# Designing a Nanobody Against a Cytophagales Chemoreceptor Zinc-Binding Domain-Containing Protein

The target is a chemoreceptor zinc-binding domain-containing protein from Cytophagales, and the binder is a nanobody. Every structure and every binding outcome described here was computed, not measured.

Target sequence: MSNELKQDFETATVKHLLFKSKLRSFLHGSNTDEAPIRDPEVCLLGQWIRNHGLPVYGQLRETQQLDRQHRLVHQVASRLMDLKLAGRSEEALAGFAEIEAVSEKIVLLLQTMQQKLRNGA

Starting nanobody sequence: QVQLVESGGGLVQAGGSLRLSCVVSGSVSSNNITGWYRQAPGKQRELVAAITSTGGTLYVDSVKGRFTISKDNAKKTVYLQMNSLKPEDTADYFCNLMYIDNPSKRVWGQGTQVTVSS

## CDR2 and CDR3: positions 53, 56 and 101

The first design combined three substitutions: S to Q at position 53, G to Q at position 56, and D to H at position 101. Predicted binding was about the same as for the starting nanobody, which remained the best design so far. The start had no reliably modelled placement on the target, so there were no trustworthy old contacts to compare. In the new model, Q53 only grazed target S21, Q56 only grazed target L17, and H101 sat loosely near target K22 and D33. Longer polar side chains in CDR2 and an imidazole in CDR3 had found little to hold, which may be why nothing changed.

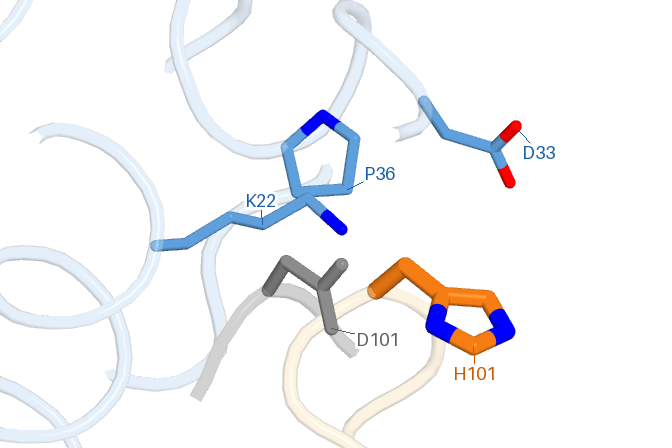
Close-up of D to H at position 101, with the old side chain gray, the new one orange and target residues K22, D33 and P36 blue; the old binder is laid onto the new pose. In every panel, a dashed line is a polar contact in that particular model; some don't hold up in repeat predictions, and the text doesn't count them.

## CDR1: position 30

The next design made one substitution in CDR1, S to D at position 30. It was predicted to improve binding and became the best design so far. The old serine had no dependable modelled position; the new aspartate lay near target K6, though the contact was slight. Opposite charges attract, so an acid facing a lysine is a plausible source of the gain, but so light a contact makes this a tentative reading.

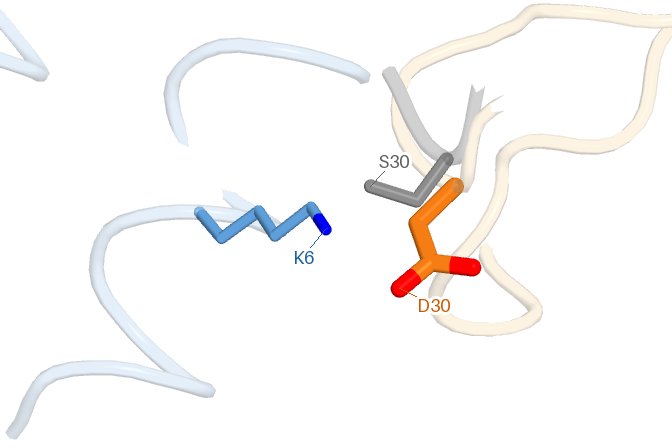
Close-up of S to D at position 30, with target residue K6.

## CDR2 and CDR3: positions 56, 58 and 101

Three substitutions were then made together: G to V at position 56, L to A at position 58, and D to F at position 101. The modelled interface improved, and this became the best design so far. G56 had only brushed target Q7, whereas V56 rested against target Q7 and T11. L58 had been in contact with target V14, K15 and L18; the smaller A58 kept only L18. D101 had lightly met target L108 and Q111, while F101 lay firmly against Q111 and Q114.

Elsewhere, D30 now formed a salt bridge with target K6, and binder N31 also contacted K6. In exchange, L47 lost a backbone hydrogen bond to target S21, A50 lost its contact with V14, and M98 lost its contact with L17. More nonpolar surface at positions 56 and 101 may have helped, but the three changes came together and cannot be ranked.

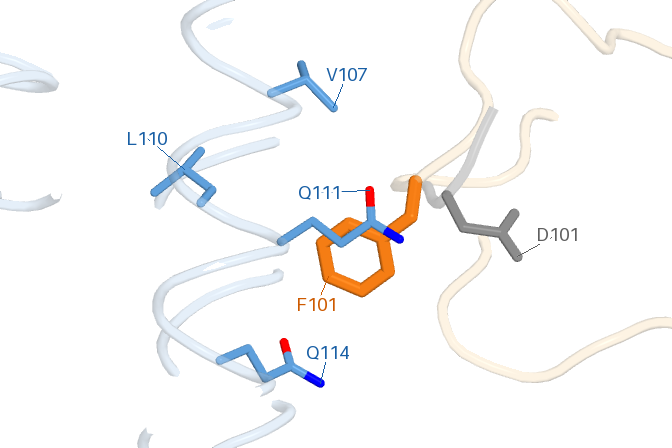
Close-up of D to F at position 101, with target residues V107, L110, Q111 and Q114.

## CDR3: positions 105 and 101

The following design changed K to S at position 105, late in CDR3. It was predicted to improve binding and became the best design so far. Neither the old lysine nor the new serine had a lasting contact with the target, so the contacts do not explain the gain.

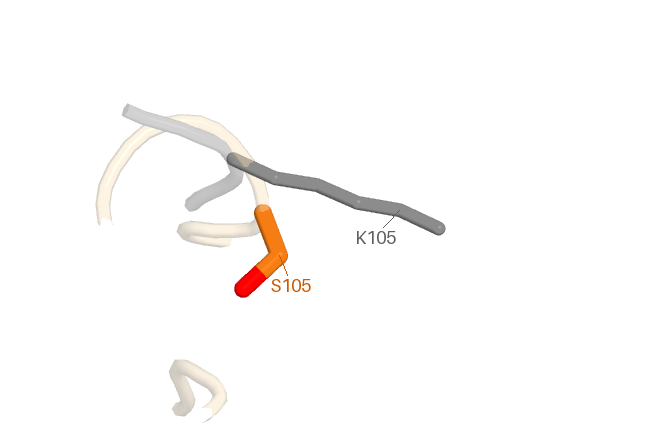
Close-up of K to S at position 105, where no target residue is close enough to be drawn.

Next came F to W at position 101, exchanging one aromatic side chain for a larger one. This was predicted to impair binding, and the phenylalanine was kept. F101 had been in contact with target L110, Q111 and Q114; W101 held on to Q111 alone. The bulkier ring system probably suited the space less well.

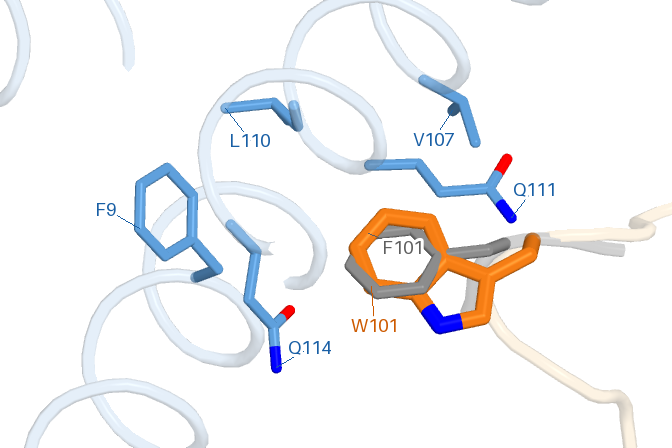
Close-up of F to W at position 101, with target residues F9, V107, L110, Q111 and Q114.

## CDR1: positions 30 and 31

Position 30 was revisited with D to S, restoring the original residue in the improved background. The modelled interface deteriorated, so D30 stayed. The aspartate had made a salt bridge with target K6, and the serine merely brushed that lysine. Neighboring N31 also changed partners, gaining a hydrogen bond to K6 but losing those to target E10 and Q114. Serine carries no charge to pair with K6, which likely accounts for at least part of the loss.

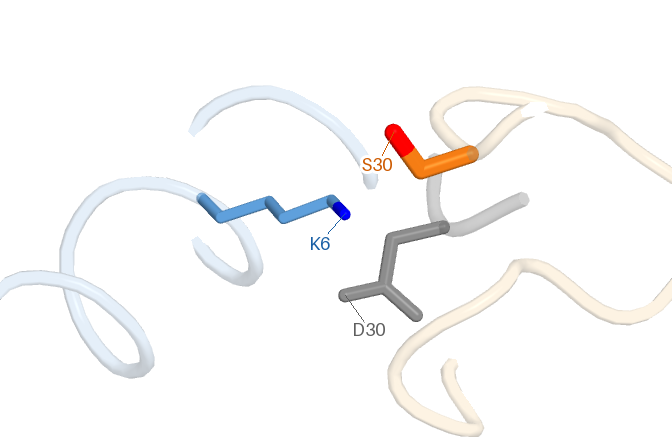
Close-up of D to S at position 30, with target residue K6.

The next design placed a positive charge beside it: N to R at position 31. It was predicted to impair binding severely, and N31 was retained. The asparagine had hydrogen-bonded to target E10 and Q114, including through its backbone to E10. R31 instead came close to target R118, another positive charge. D30 lost its salt bridge with K6, and I33 lost its contact with V14. Repulsion between the two arginines, along with the lost hydrogen bonds, is a reasonable explanation.

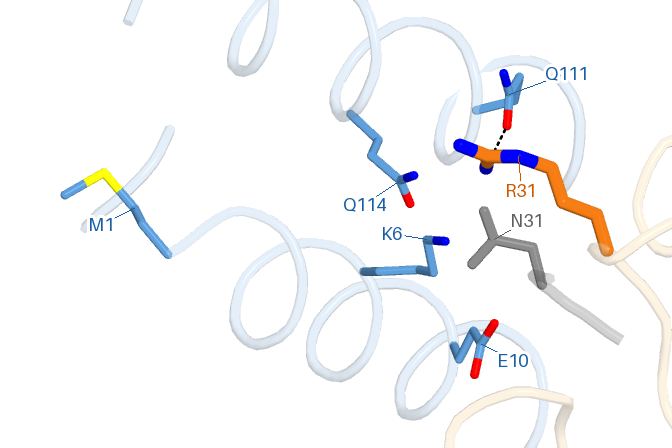
Close-up of N to R at position 31, with target residues M1, K6, E10, Q111 and Q114.

## CDR1 and CDR2: positions 31, 50 and 52

Three substitutions followed in one design: N to V at position 31, A to L at position 50, and T to R at position 52. Binding was predicted to be far worse, and the best design so far was unchanged. Before, N31 had hydrogen-bonded to target E10 and Q114, T52 had hydrogen-bonded to E10 and rested against it, and A50 had lightly met L17. Afterward, the model no longer gave a dependable placement, so no new contacts can be read from it. Valine's side chain cannot hydrogen-bond as asparagine's can, which may have contributed, but the three effects cannot be separated.

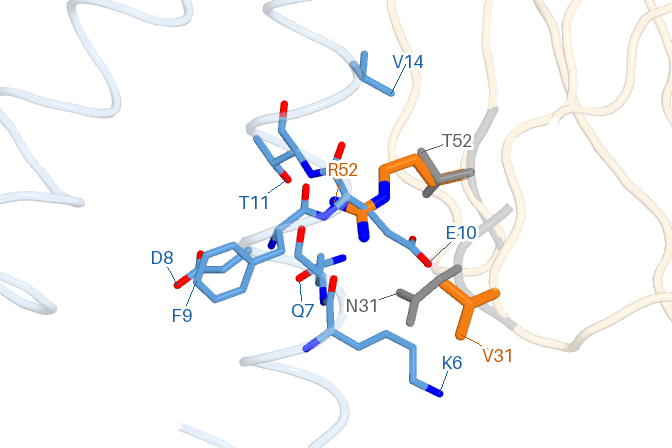
Close-up of T to R at position 52 and N to V at position 31, with target residues K6, Q7, D8, F9, E10, T11 and V14; the variant is laid onto the earlier design's pose.

## CDR3: position 100

At the center of CDR3, I was changed to M at position 100. The modelled interface improved, and this became the best design so far. I100 had touched target E10 and T13; M100 reached F9, E10, T13, V107, L110 and Q111. I33 gained contact with T13, and S53 gained a backbone hydrogen bond to E10. There were costs: N31 lost its backbone hydrogen bond to E10, T54 lost its packing there, F101 lost L110, and D30 now sat near the like-charged E10. Methionine's long, nonpolar side chain probably covered more of this surface.

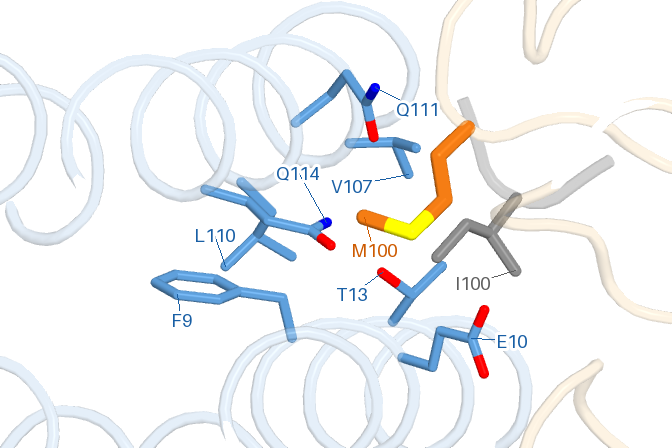
Close-up of I to M at position 100, with target residues F9, E10, T13, V107, L110, Q111 and Q114.

The same position was then changed from M to V. Predicted binding fell sharply, and M100 was kept. V100 retained contact only with target T13, out of the six residues methionine had reached. P103 and S104 also lost their contacts with target E104. The shorter side chain likely left much of the nonpolar surface uncovered.

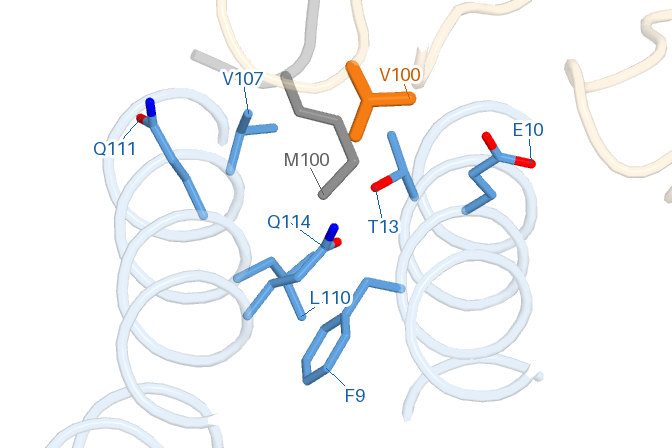
Close-up of M to V at position 100, with target residues F9, E10, T13, V107, L110, Q111 and Q114.

## CDR2 and CDR3: positions 54, 100, 103 and 104

The next design combined T to S at position 54, M to L at position 100, and P to L at position 103. Predicted binding was essentially unchanged, and the best design so far stood. S54 kept a hydrogen bond to target E10 but gave up contact with K6. L100 met only E10 and T13. L103 exchanged P103's contacts with E104, V107 and L108 for T13 and V107. F101 gained L110 and Q114, while D30 and N31 both lost K6. Gains and losses may have roughly balanced, though the individual contributions are hidden.

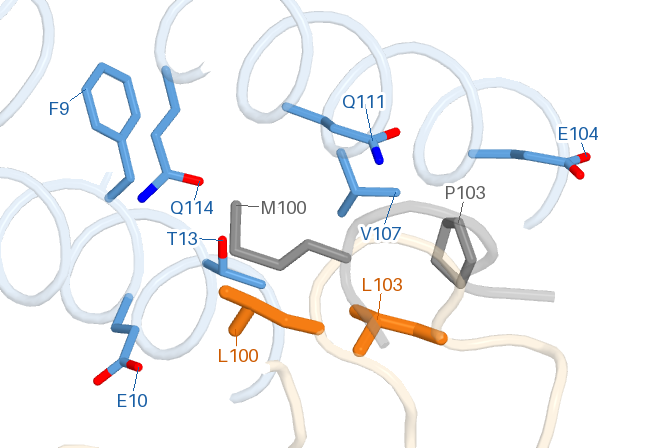
Close-up of M to L at position 100 and P to L at position 103, with target residues F9, E10, T13, E104, V107, Q111 and Q114.

A single substitution followed, S to R at position 104. It, too, left predicted binding about level, and S104 stayed. Serine had hydrogen-bonded to target E104; arginine formed a salt bridge with the same residue. N31 lost its contact with K6, which may have offset the new charge pairing.

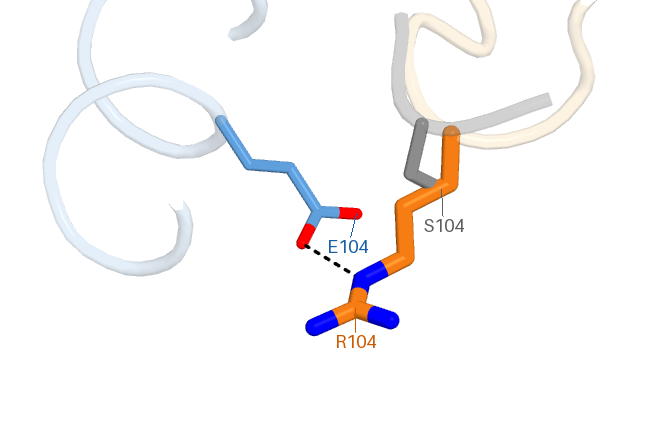
Close-up of S to R at position 104, with target residue E104.

Position 103 was then tested alone, with P to F. This was predicted to impair binding, so the proline remained. P103 had rested against target E104, V107 and L108; F103 contacted T13 and V107. T54 gained contact with E10, but D30 and N31 both lost K6. The large aromatic ring may have fitted less comfortably than the compact proline.

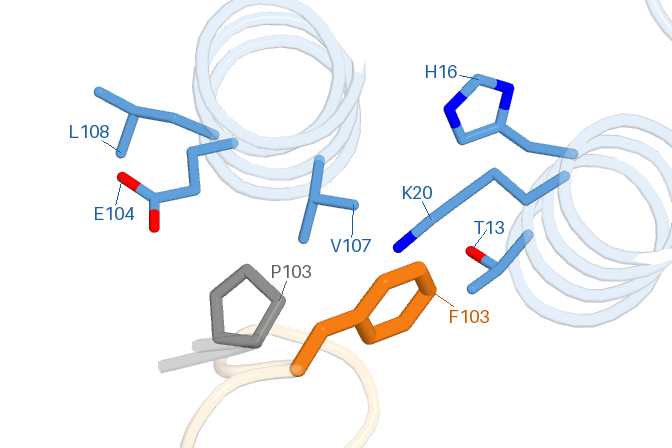
Close-up of P to F at position 103, with target residues T13, H16, K20, E104, V107 and L108.

## CDR2: positions 54 and 53

In CDR2, T was changed to N at position 54. Binding was predicted to be far worse, and T54 was kept. This is puzzling at the position itself: N54 preserved the hydrogen bonds to target E10, added one from its backbone to Q7, and still touched K6. The losses lay in CDR1, where D30 and N31 gave up contact with K6 and N31 lost its hydrogen bond to E10. The listed contacts only partly explain so large a drop.

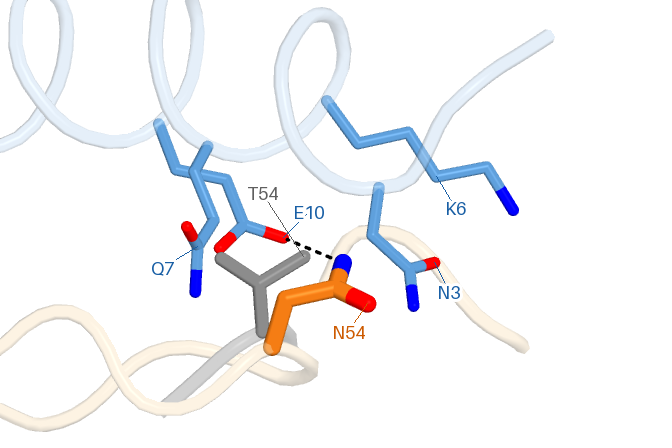
Close-up of T to N at position 54, with target residues N3, K6, Q7 and E10.

Next door, S was changed to K at position 53. The modelled interface deteriorated greatly, and S53 remained. Serine had hydrogen-bonded to target E10 through both backbone and side chain; lysine only skimmed E10, despite its opposite charge. D30 also lost its salt bridge with K6. The longer, charged side chain probably could not replace serine's compact hydrogen bonding.

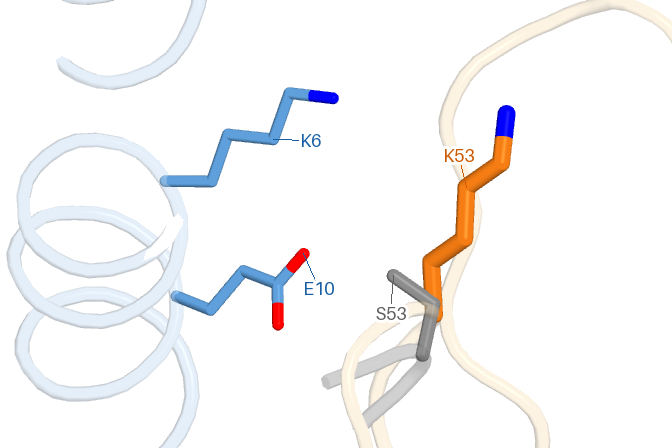
Close-up of S to K at position 53, with target residues K6 and E10.

## CDR1, CDR2 and CDR3: positions 33, 58 and 106

Another three-part design changed I to L at position 33, A to P at position 58, and R to S at position 106. It was predicted to bind far less well, and the best design so far held its place. I33 had rested against target T13, V14 and L17; L33 only grazed V14 and L17. P58 added V14 to the existing contact with L18. S106 removed a positive charge near target K20 but made no lasting contact of its own. The weaker contact at position 33 may have mattered, but the combination does not isolate it.

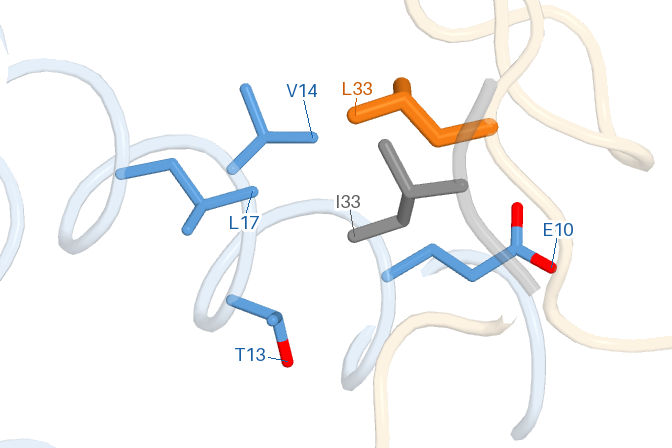
Close-up of I to L at position 33, with target residues E10, T13, V14 and L17.

## CDR2: position 56

The last design changed V to L at position 56. Predicted binding dropped far below that of the best design so far, so V56 was kept. Valine had rested against target Q7 and T11; leucine lightly met T11 alone, and D30 lost its contact with K6. Although both side chains are nonpolar, the larger one apparently fitted less well here.

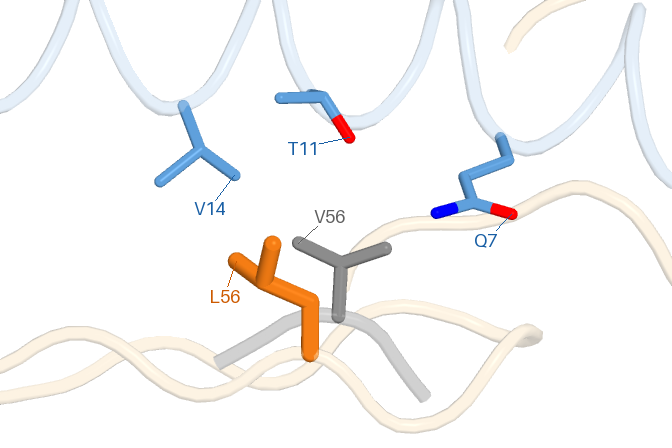
Close-up of V to L at position 56, with target residues Q7, T11 and V14.

## The complete interface

The overall best was the design that gained M100, which also carried D30, V56, A58, F101 and S105. It was predicted to bind far better than the starting nanobody, with a confidently modelled interface.

Final nanobody sequence: QVQLVESGGGLVQAGGSLRLSCVVSGSVSDNNITGWYRQAPGKQRELVAAITSTGVTAYVDSVKGRFTISKDNAKKTVYLQMNSLKPEDTADYFCNLMYMFNPSSRVWGQGTQVTVSS

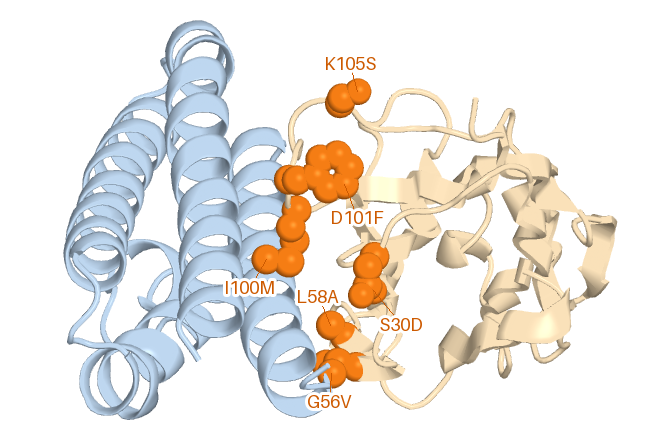
The whole final complex, with the target pale blue, the binder pale orange, and the side chains that differ from the start shown as orange spheres.

## What this target wants from a binder

The predictions favor a binder that combines a nonpolar CDR3 center with small, hydrogen-bonding residues around target E10. At position 100, methionine did better than isoleucine and far better than valine; leucine was tested only in a combination that broke even. At position 101, phenylalanine was favored over tryptophan. Proline was preferred to phenylalanine at position 103, while serine and arginine were nearly interchangeable at position 104, opposite target E104.

In CDR1, an acid at position 30 suits target K6: aspartate was favored over serine in both backgrounds tested. Asparagine at position 31 hydrogen-bonds to target E10 and Q114, and arginine there should be avoided, with R118 nearby. Isoleucine at position 33 is a sensible default, though leucine was never tested alone.

In CDR2, the predictions favor keeping serine at position 53, threonine at position 54 and valine at position 56. Lysine, asparagine and leucine, respectively, were each strongly disfavored there. T52 also contacts E10, but its replacement was tested only in a group, as were the changes at positions 50 and 58. Serine was favored over lysine at position 105 for reasons the contacts do not reveal.

The broader lesson is to match size as well as chemistry. An opposite charge near E10 did not rescue lysine at position 53, and extra bulk did not help at positions 56, 101 or 103.